# Side-chain replacements in a nanobody against a BIG2 domain-containing protein

The target is a BIG2 domain-containing protein from a Deltaproteobacteria bacterium.

Target sequence: MVPTLLWLALSGLAGCGDNEPPAPDRIALAPSILRVAAGASLEVAASYVGVDHTLTAATDVTWSIGDAVIAMVTPGAAGHATIRGIDAGTTTVTVAGQGIADAFTVTVTGP

Starting nanobody, numbered sequentially along the chain: DVQLQASGGGSVQAGGSLRLSCVASQNVSSFFALGWYRQVPGSQRERVALILQDIIVYAGSVEGRFTISRDNAKNSIYLQMNNLKPEDSAVYYCRALQTGEYWGQGTQVTVSS

The predicted pose of the binder on its target:
Amino acid sequence: MVPTLLWLALSGLAGCGDNEPPAPDRIALAPSILRVAAGASLEVAASYVGVDHTLTAATDVTWSIGDAVIAMVTPGAAGHATIRGIDAGTTTVTVAGQGIADAFTVTVTGP
Amino acid sequence: DVQLQASGGGSVQAGGSLRLSCVASQNVSSFFALGWYRQVPGSQRERVALILQDIIVYAGSVEGRFTISRDNAKNSIYLQMNNLKPEDSAVYYCRALQTGEYWGQGTQVTVSS
Repeated sequence: MVPTLLWLALSGLAGCGDNEPPAPDRIALAPSILRVAAGASLEVAASYVGVDHTLTAATDVTWSIGDAVIAMVTPGAAGHATIRGIDAGTTTVTVAGQGIADAFTVTVTGP
Repeated sequence: DVQLQASGGGSVQAGGSLRLSCVASQNVSSFFALGWYRQVPGSQRERVALILQDIIVYAGSVEGRFTISRDNAKNSIYLQMNNLKPEDSAVYYCRALQTGEYWGQGTQVTVSS
């Protein structure tokens, strides 16, 4: 949208007239494969990936889950969360910050 | 280590009511998920009702008839079952999730037509 394009245009002139960092290109999670057994937990960490492929800690993201009967997500320390398996199936976790959002498949395995 | 003790099952005629109880050996407010599952012989356990932190979810077949609740003072969860049908006959198990997964021993519910 217009505000996002304005940010990108201004950020190309480092230190000149604009103190806002460029908007990130996407969000990445570690681990990148979200697989957890029912009744178990998986720790995840979010990073912003810039258009130059640099990573920075995504300390300001929010987390949401698609189907809460499959898995839950509980935010922890800034940029971290715990994904907890409920029942076998697949759902998504959505991670959002700095005007972008990305969705990641969560697979909960049965006993 | 967490122990769950389920009780309150029995035999009732269709249209009747039962209340299942499950007592935990530690504070039920410490679990991120609490629920009831049921199983008939030869089938896998199926989800009946869950308390997931701040939401409650029911299986479609029991919605409007069953109510799950929690009493932190008694370290208990309950399943109020109204308008029971023969299809509700099963062994009912309570489940709790914290650092691990814990199951009660089960309580038999038998609904006769």

All structures and binding outcomes described here are computational predictions, not measurements.

1. Changing the nanobody's leucine 50 to arginine, in CDR2, gives a candidate expected to be a much weaker binder than the starting design. Leu50 only grazes the target's Val69 and Ile86, yet with arginine there the model finds no convincing way to dock the pair. A long, charged side chain probably fits poorly beside these hydrophobic residues. The starting design remains the parent.

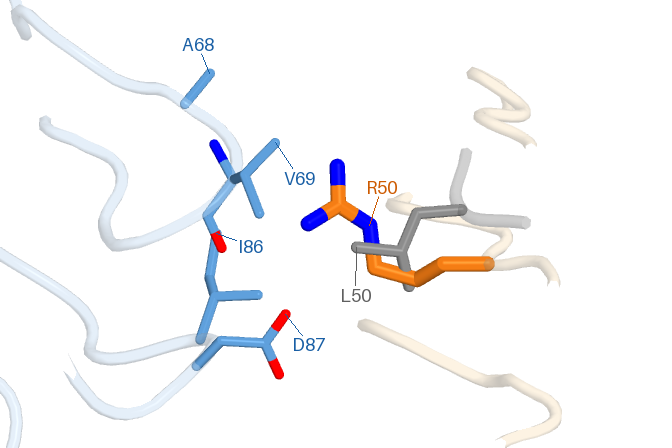
Leucine 50 to arginine near the target's Ala68, Val69, Ile86 and Asp87, with the old side chain in gray, the new one in orange and target residues in blue. Each close-up shows one of several predicted models, with close polar atoms joined by dashes; some don't hold up in repeat predictions, and the text doesn't count them.

2. Isoleucine 55 to valine, also in CDR2, leaves predicted binding about the same. Ile55 just brushes the target's Ala68, and the shorter valine makes no consistent contact. That marginal touch seems to be worth little, and the parent stays as it is.

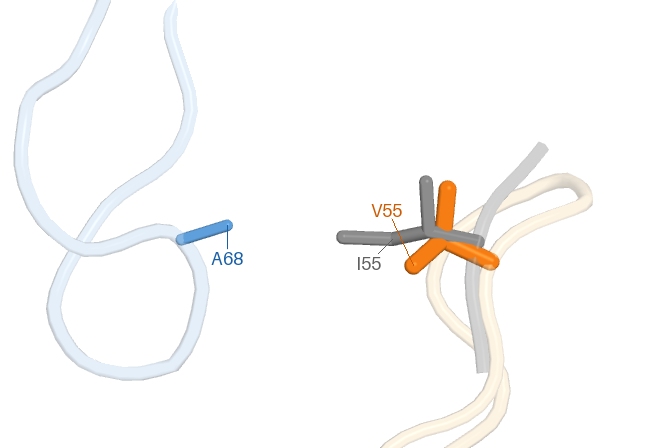
Isoleucine 55 to valine, with the target's Ala68.

3. With glutamine 98 to arginine, in CDR3, the nanobody is expected to be a stronger binder. Gln98 has no lasting contact with the target, and Arg98 only skims its Gly39. The clearer change is nearby, where the nanobody's Gly100 gains a backbone-to-backbone hydrogen bond with Gly39. Arginine may therefore help indirectly, by influencing how the loop lies. This candidate becomes the parent.

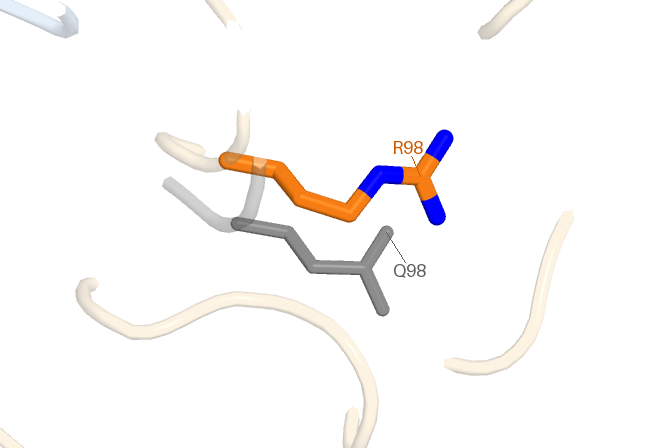
Glutamine 98 to arginine, with no target residue close enough to be drawn.

4. This candidate pairs phenylalanine 32 to isoleucine in CDR1 with threonine 99 to tyrosine in CDR3, and a much weaker binder is expected. Phe32 rests against the target's Gly39, Met72, Arg84 and Ile86, whereas isoleucine reaches only Met72 and Arg84. Tyr99 keeps threonine's faint contact with Gly39 and adds an equally faint one with Arg84. The backbone of the nanobody's Arg98 gains a hydrogen bond to Arg84, but Gly100 loses its bond to Gly39. Either replacement could contribute to the drop, and neither is kept.

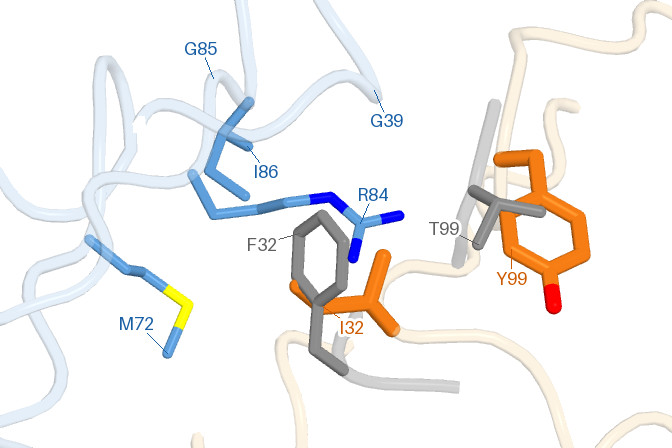
Phenylalanine 32 to isoleucine and threonine 99 to tyrosine, with the target's Gly39, Met72, Arg84, Gly85 and Ile86.

5. Arginine 95 to phenylalanine and arginine 98 to glutamate, both in CDR3, together make for a far weaker predicted binder. In the parent, Arg95 forms a salt bridge with the target's Asp87 and a hydrogen bond to the backbone of its Ile86, while Arg98 lightly touches Gly39. The candidate has no reliable docked structure. Both replacements remove a positive charge, but their effects cannot be separated here, and the pair is dropped.

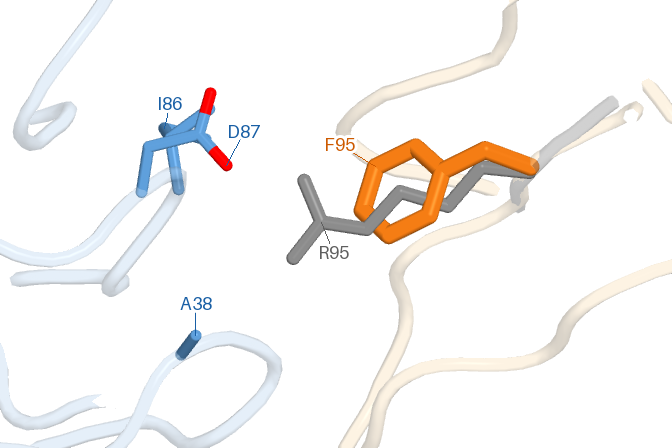
Arginine 95 to phenylalanine, laid onto the parent's pose, with the target's Ala38, Ile86 and Asp87.

6. Arginine 95 to phenylalanine alone is also expected to give a much weaker binder. Again the complex cannot be modelled with confidence, so this replacement is enough to do the damage even with Arg98 in place. A phenyl ring can neither balance the charge of the target's Asp87 nor donate a hydrogen bond to the Ile86 backbone, which likely explains the loss. The parent keeps Arg95.

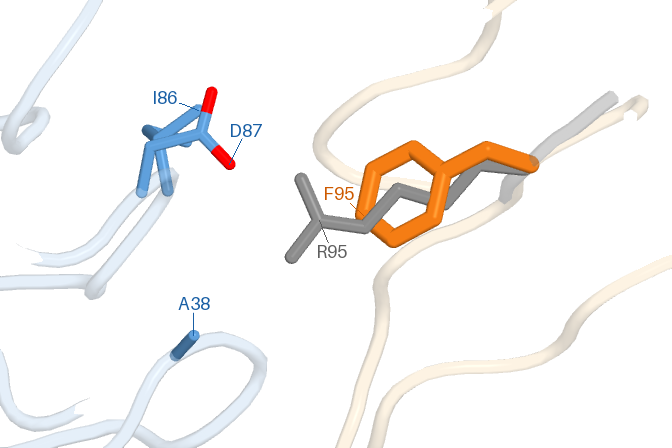
Arginine 95 to phenylalanine as a single replacement, laid onto the parent's pose near the target's Ala38, Ile86 and Asp87.

7. A weaker binder is expected from arginine 98 to serine. Serine gives up arginine's light touch on the target's Gly39, although the nanobody's Glu101 now settles against that residue. Farther away, Phe32 loses its packing on the target's Gly39, Leu50 on Val69 and Leu52 on Ile86. These scattered changes suggest that Arg98 affects how the whole nanobody sits, and it stays.

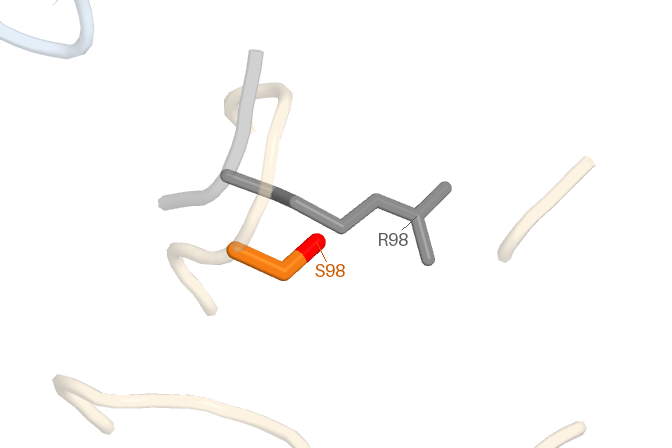
Arginine 98 to serine, with no target residue near enough to appear.

8. Replacing leucine 97 with tyrosine, in CDR3, is expected to make a much weaker binder. Like leucine, tyrosine lies against the target's Gly39 and Ile86, and it even adds a hydrogen bond to the Ile86 backbone. However, the nanobody's Phe32 comes off Gly39, Leu50 comes off Val69, and Gly100 loses its backbone bond to Gly39. The bulkier ring probably displaces its neighbors at a cost the new bond cannot repay. Leu97 is retained.

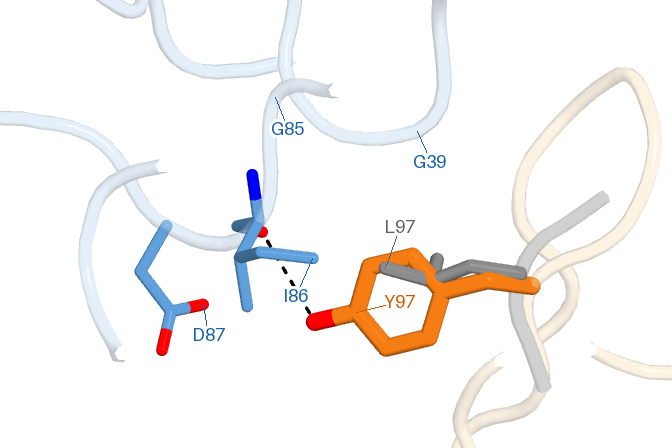
Leucine 97 to tyrosine, with the target's Gly39, Gly85, Ile86 and Asp87.

9. For leucine 97 to phenylalanine, the prediction is a weaker binder, though by less than with tyrosine. The ring still meets the target's Gly39 and Ile86, but the same contacts from the nanobody's Phe32, Leu50 and Gly100 disappear. Since this happens with or without a hydroxyl group, the size and shape of the ring are the likely problem. The parent is unchanged.

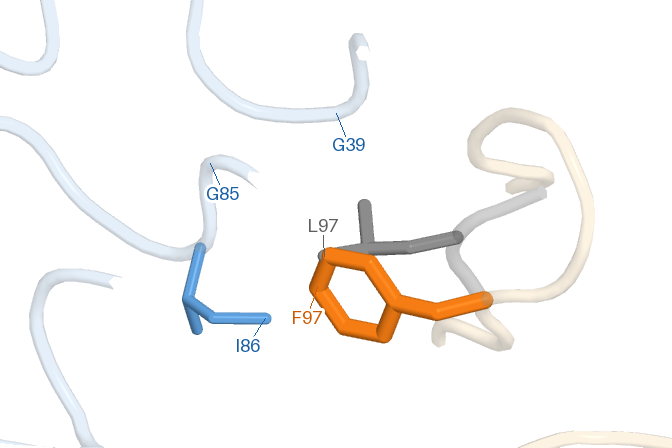
Leucine 97 to phenylalanine, with the target's Gly39, Gly85 and Ile86.

10. Glycine 100 to proline, in CDR3, yields a candidate expected to be a weaker binder. The backbone hydrogen bond with the target's Gly39 shrinks to a glancing contact, and the nanobody's Phe32 no longer packs against Gly39 or Met72. Proline has no amide hydrogen to donate and restricts the backbone, either of which could spoil the pairing. Gly100 stays.

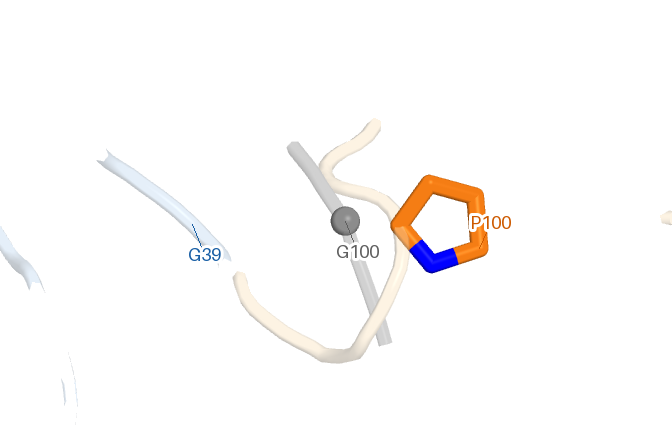
Glycine 100 to proline, with the target's Gly39.

11. When leucine 50 changes to threonine, the expected result is a weaker binder. In the current parent, Leu50 sits against the target's Val69, while the shorter, more polar threonine holds no regular contact. Together with the arginine result, this suggests that the position needs a nonpolar side chain of about leucine's reach. The replacement is not kept.

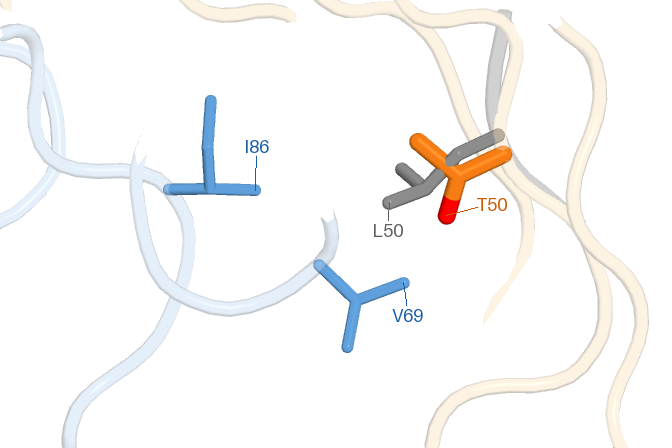
Leucine 50 to threonine, with the target's Val69 and Ile86.

12. Phenylalanine 32 to asparagine and alanine 33 to glutamate, neighbors in CDR1, are expected to produce a much weaker binder. In the parent, Phe32 covers the target's Gly39, Met72, Arg84 and Ile86, and Ala33 is just within reach of Ile86. No dependable complex emerges for the candidate. Polar and charged groups plausibly suit this largely nonpolar patch badly, though the blame cannot be divided between them. Both are discarded.

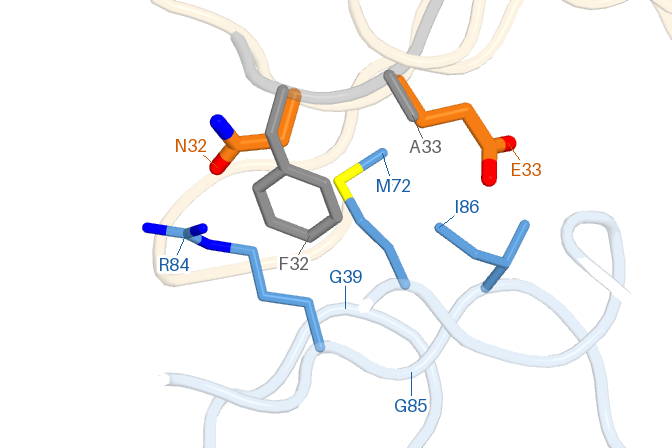
Phenylalanine 32 to asparagine and alanine 33 to glutamate, laid onto the parent's pose, with the target's Gly39, Met72, Arg84, Gly85 and Ile86.

13. Threonine 99 to glycine is expected to make the nanobody a stronger binder. Thr99 hardly meets the target's Gly39, but Gly99 forms a backbone-to-backbone hydrogen bond with it, alongside the one from the nanobody's Gly100. Removing the branched side chain probably lets CDR3 bend into a shape that brings the main chains together. This candidate, carrying Arg98 and Gly99, is the new parent.

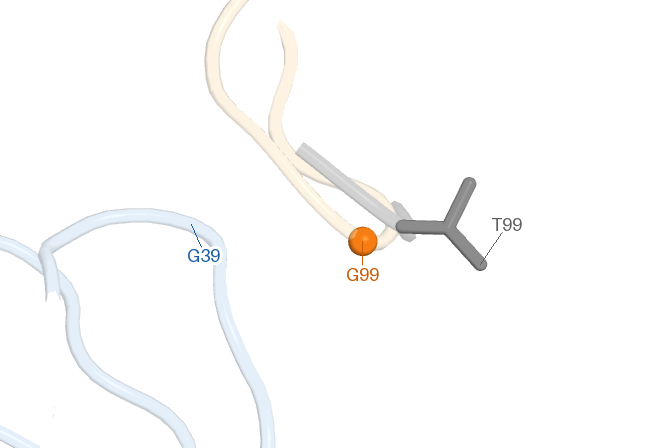
Threonine 99 to glycine, with the target's Gly39.

14. Made on its own, phenylalanine 32 to isoleucine gives a much weaker predicted binder. The ring's broad contact with the target's Gly39, Met72, Arg84 and Ile86 dwindles to a brush with Met72 and Arg84. The nanobody's Leu52 picks up Met72, but Leu50 loses Val69, Leu97 loses Ile86, and Gly99 loses its bond to Gly39. Being hydrophobic is apparently not enough here, and the flat ring may help seat the surrounding loops. Phe32 remains.

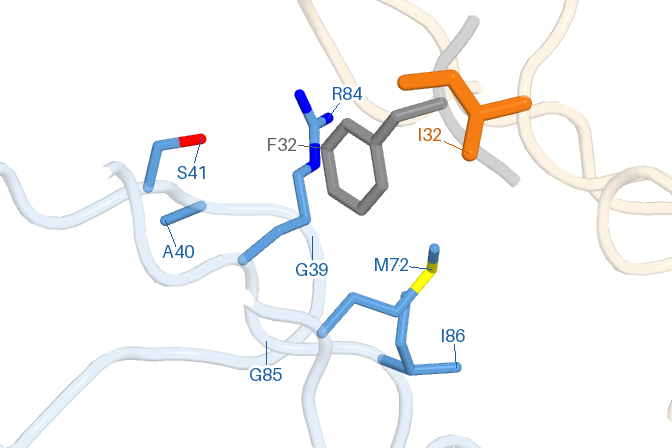
Phenylalanine 32 to isoleucine, with target residues including Gly39, Met72, Arg84 and Ile86.

15. With glutamine 53 to glutamate, in CDR2, the candidate is expected to bind about as well as the parent. Glutamate preserves the packing on the target's Met72 and adds a salt bridge with its Arg84. Meanwhile the nanobody's Leu52 gains contact with Met72 and Phe32 loses it. The contacts do not show why the new bridge brings no benefit, although charge pairs often gain little over staying in water. The parent keeps Gln53.

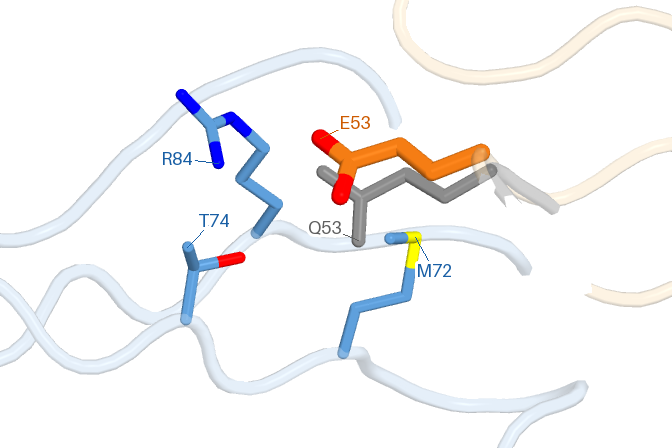
Glutamine 53 to glutamate, with the target's Met72, Thr74 and Arg84.

16. Glutamine 53 to glycine, combined with glutamate 101 to isoleucine in CDR3, is expected to give a stronger binder. Gly53 retains only a trace of glutamine's contact with the target's Met72, and Leu52 again takes over from Phe32 against that residue. Glu101 merely grazes the target's Ala38, Gly39 and Pro111, whereas Ile101 packs against Ala38 and Pro111. A hydrophobic side chain is a plausible match for those nonpolar residues, but neither replacement is tested alone, so the credit goes to the pair. Both enter the parent.

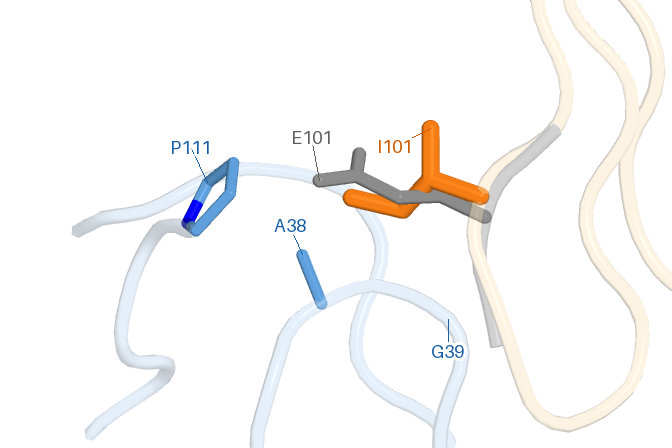
Glutamate 101 to isoleucine, with the target's Ala38, Gly39 and Pro111.

17. From phenylalanine 32 to tryptophan together with arginine 98 to tyrosine, a weaker binder is expected. Tryptophan meets the same target residues as phenylalanine now does: Gly39, Arg84 and Ile86. Tyr98 lacks arginine's slight contact with Gly39, and the nanobody's Gly99 loses its backbone bond there. Either the larger ring at 32 or the loss of arginine could be unsettling CDR3. Neither replacement is carried forward.

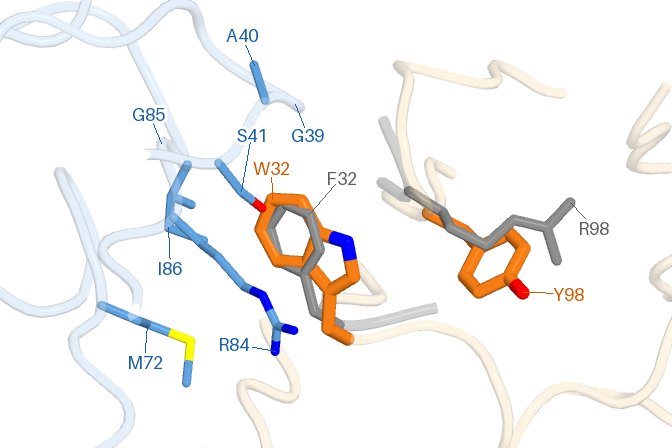
Phenylalanine 32 to tryptophan and arginine 98 to tyrosine, with target residues including Gly39, Met72, Arg84 and Ile86.

18. Arginine 98 to leucine plus glycine 100 to tyrosine makes a candidate expected to be a weaker binder. Leu98 skims the target's Gly39 much as arginine does, and Tyr100 keeps the backbone hydrogen bond to it, so the contacts do not explain the decline. Losing Arg98 would fit the earlier serine result, but a cost from replacing the flexible glycine is also possible. The parent stands.

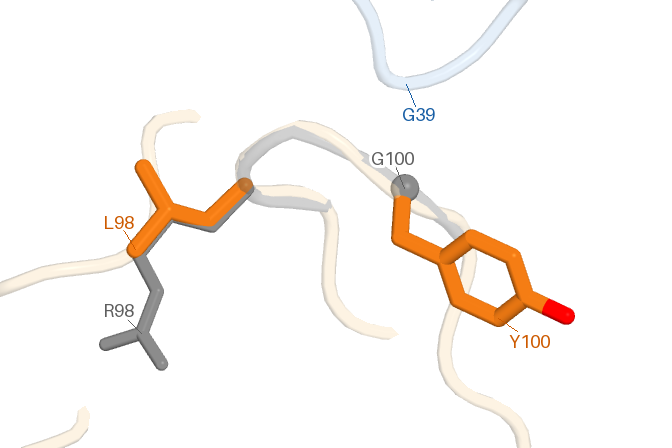
Glycine 100 to tyrosine and arginine 98 to leucine, with the target's Gly39.

The best design overall is candidate 16, which carries glutamine 53 to glycine, glutamine 98 to arginine, threonine 99 to glycine and glutamate 101 to isoleucine. It is expected to be a much stronger binder than the starting nanobody, and its interface is modelled with confidence.

Final sequence: DVQLQASGGGSVQAGGSLRLSCVASQNVSSFFALGWYRQVPGSQRERVALILGDIIVYAGSVEGRFTISRDNAKNSIYLQMNNLKPEDSAVYYCRALRGGIYWGQGTQVTVSS

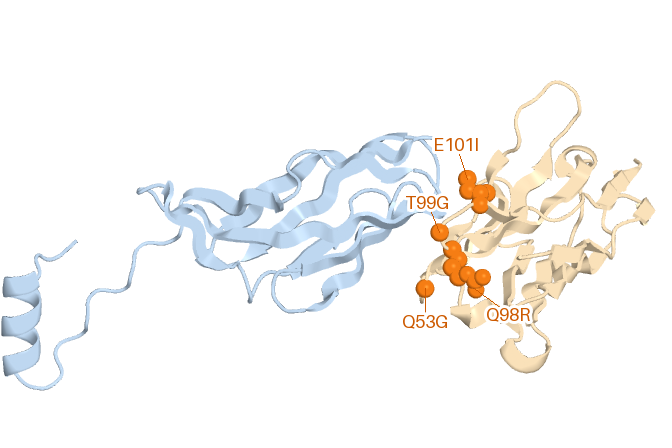
The final complex, with the target in pale blue, the nanobody in pale orange and the side chains that differ from the start as orange spheres.

Against this target, the predictions favor a snug hydrophobic surface with a polar anchor beside it. The anchor is the target's Asp87, which forms salt bridges with the nanobody's Arg95 and framework Arg47 and a hydrogen bond with framework Tyr37. Of these, only Arg95 is tested, and its charge and hydrogen bonding appear important. The hydrophobic surface works best with phenylalanine at 32 over the target's Gly39, Arg84 and Ile86, leucine at 97 against Gly39 and Ile86, and leucine at 50 against Val69. The nanobody's Leu52 and Val57, also untested, extend it across the target's Ala68, Val69 and Met72.

In CDR3, the predictions favor glycines at 99 and 100 pairing with the backbone of the target's Gly39, and arginine at 98 despite its slight direct contact. Isoleucine at 101, against the target's Ala38 and Pro111, is favored in combination with glycine at 53. The replacements to avoid are aromatic rings at 95 or 97, arginine or threonine at 50, isoleucine at 32, serine at 98 and proline at 100. An added hydrogen bond or salt bridge does not by itself improve predicted binding, especially when the packing around it is lost.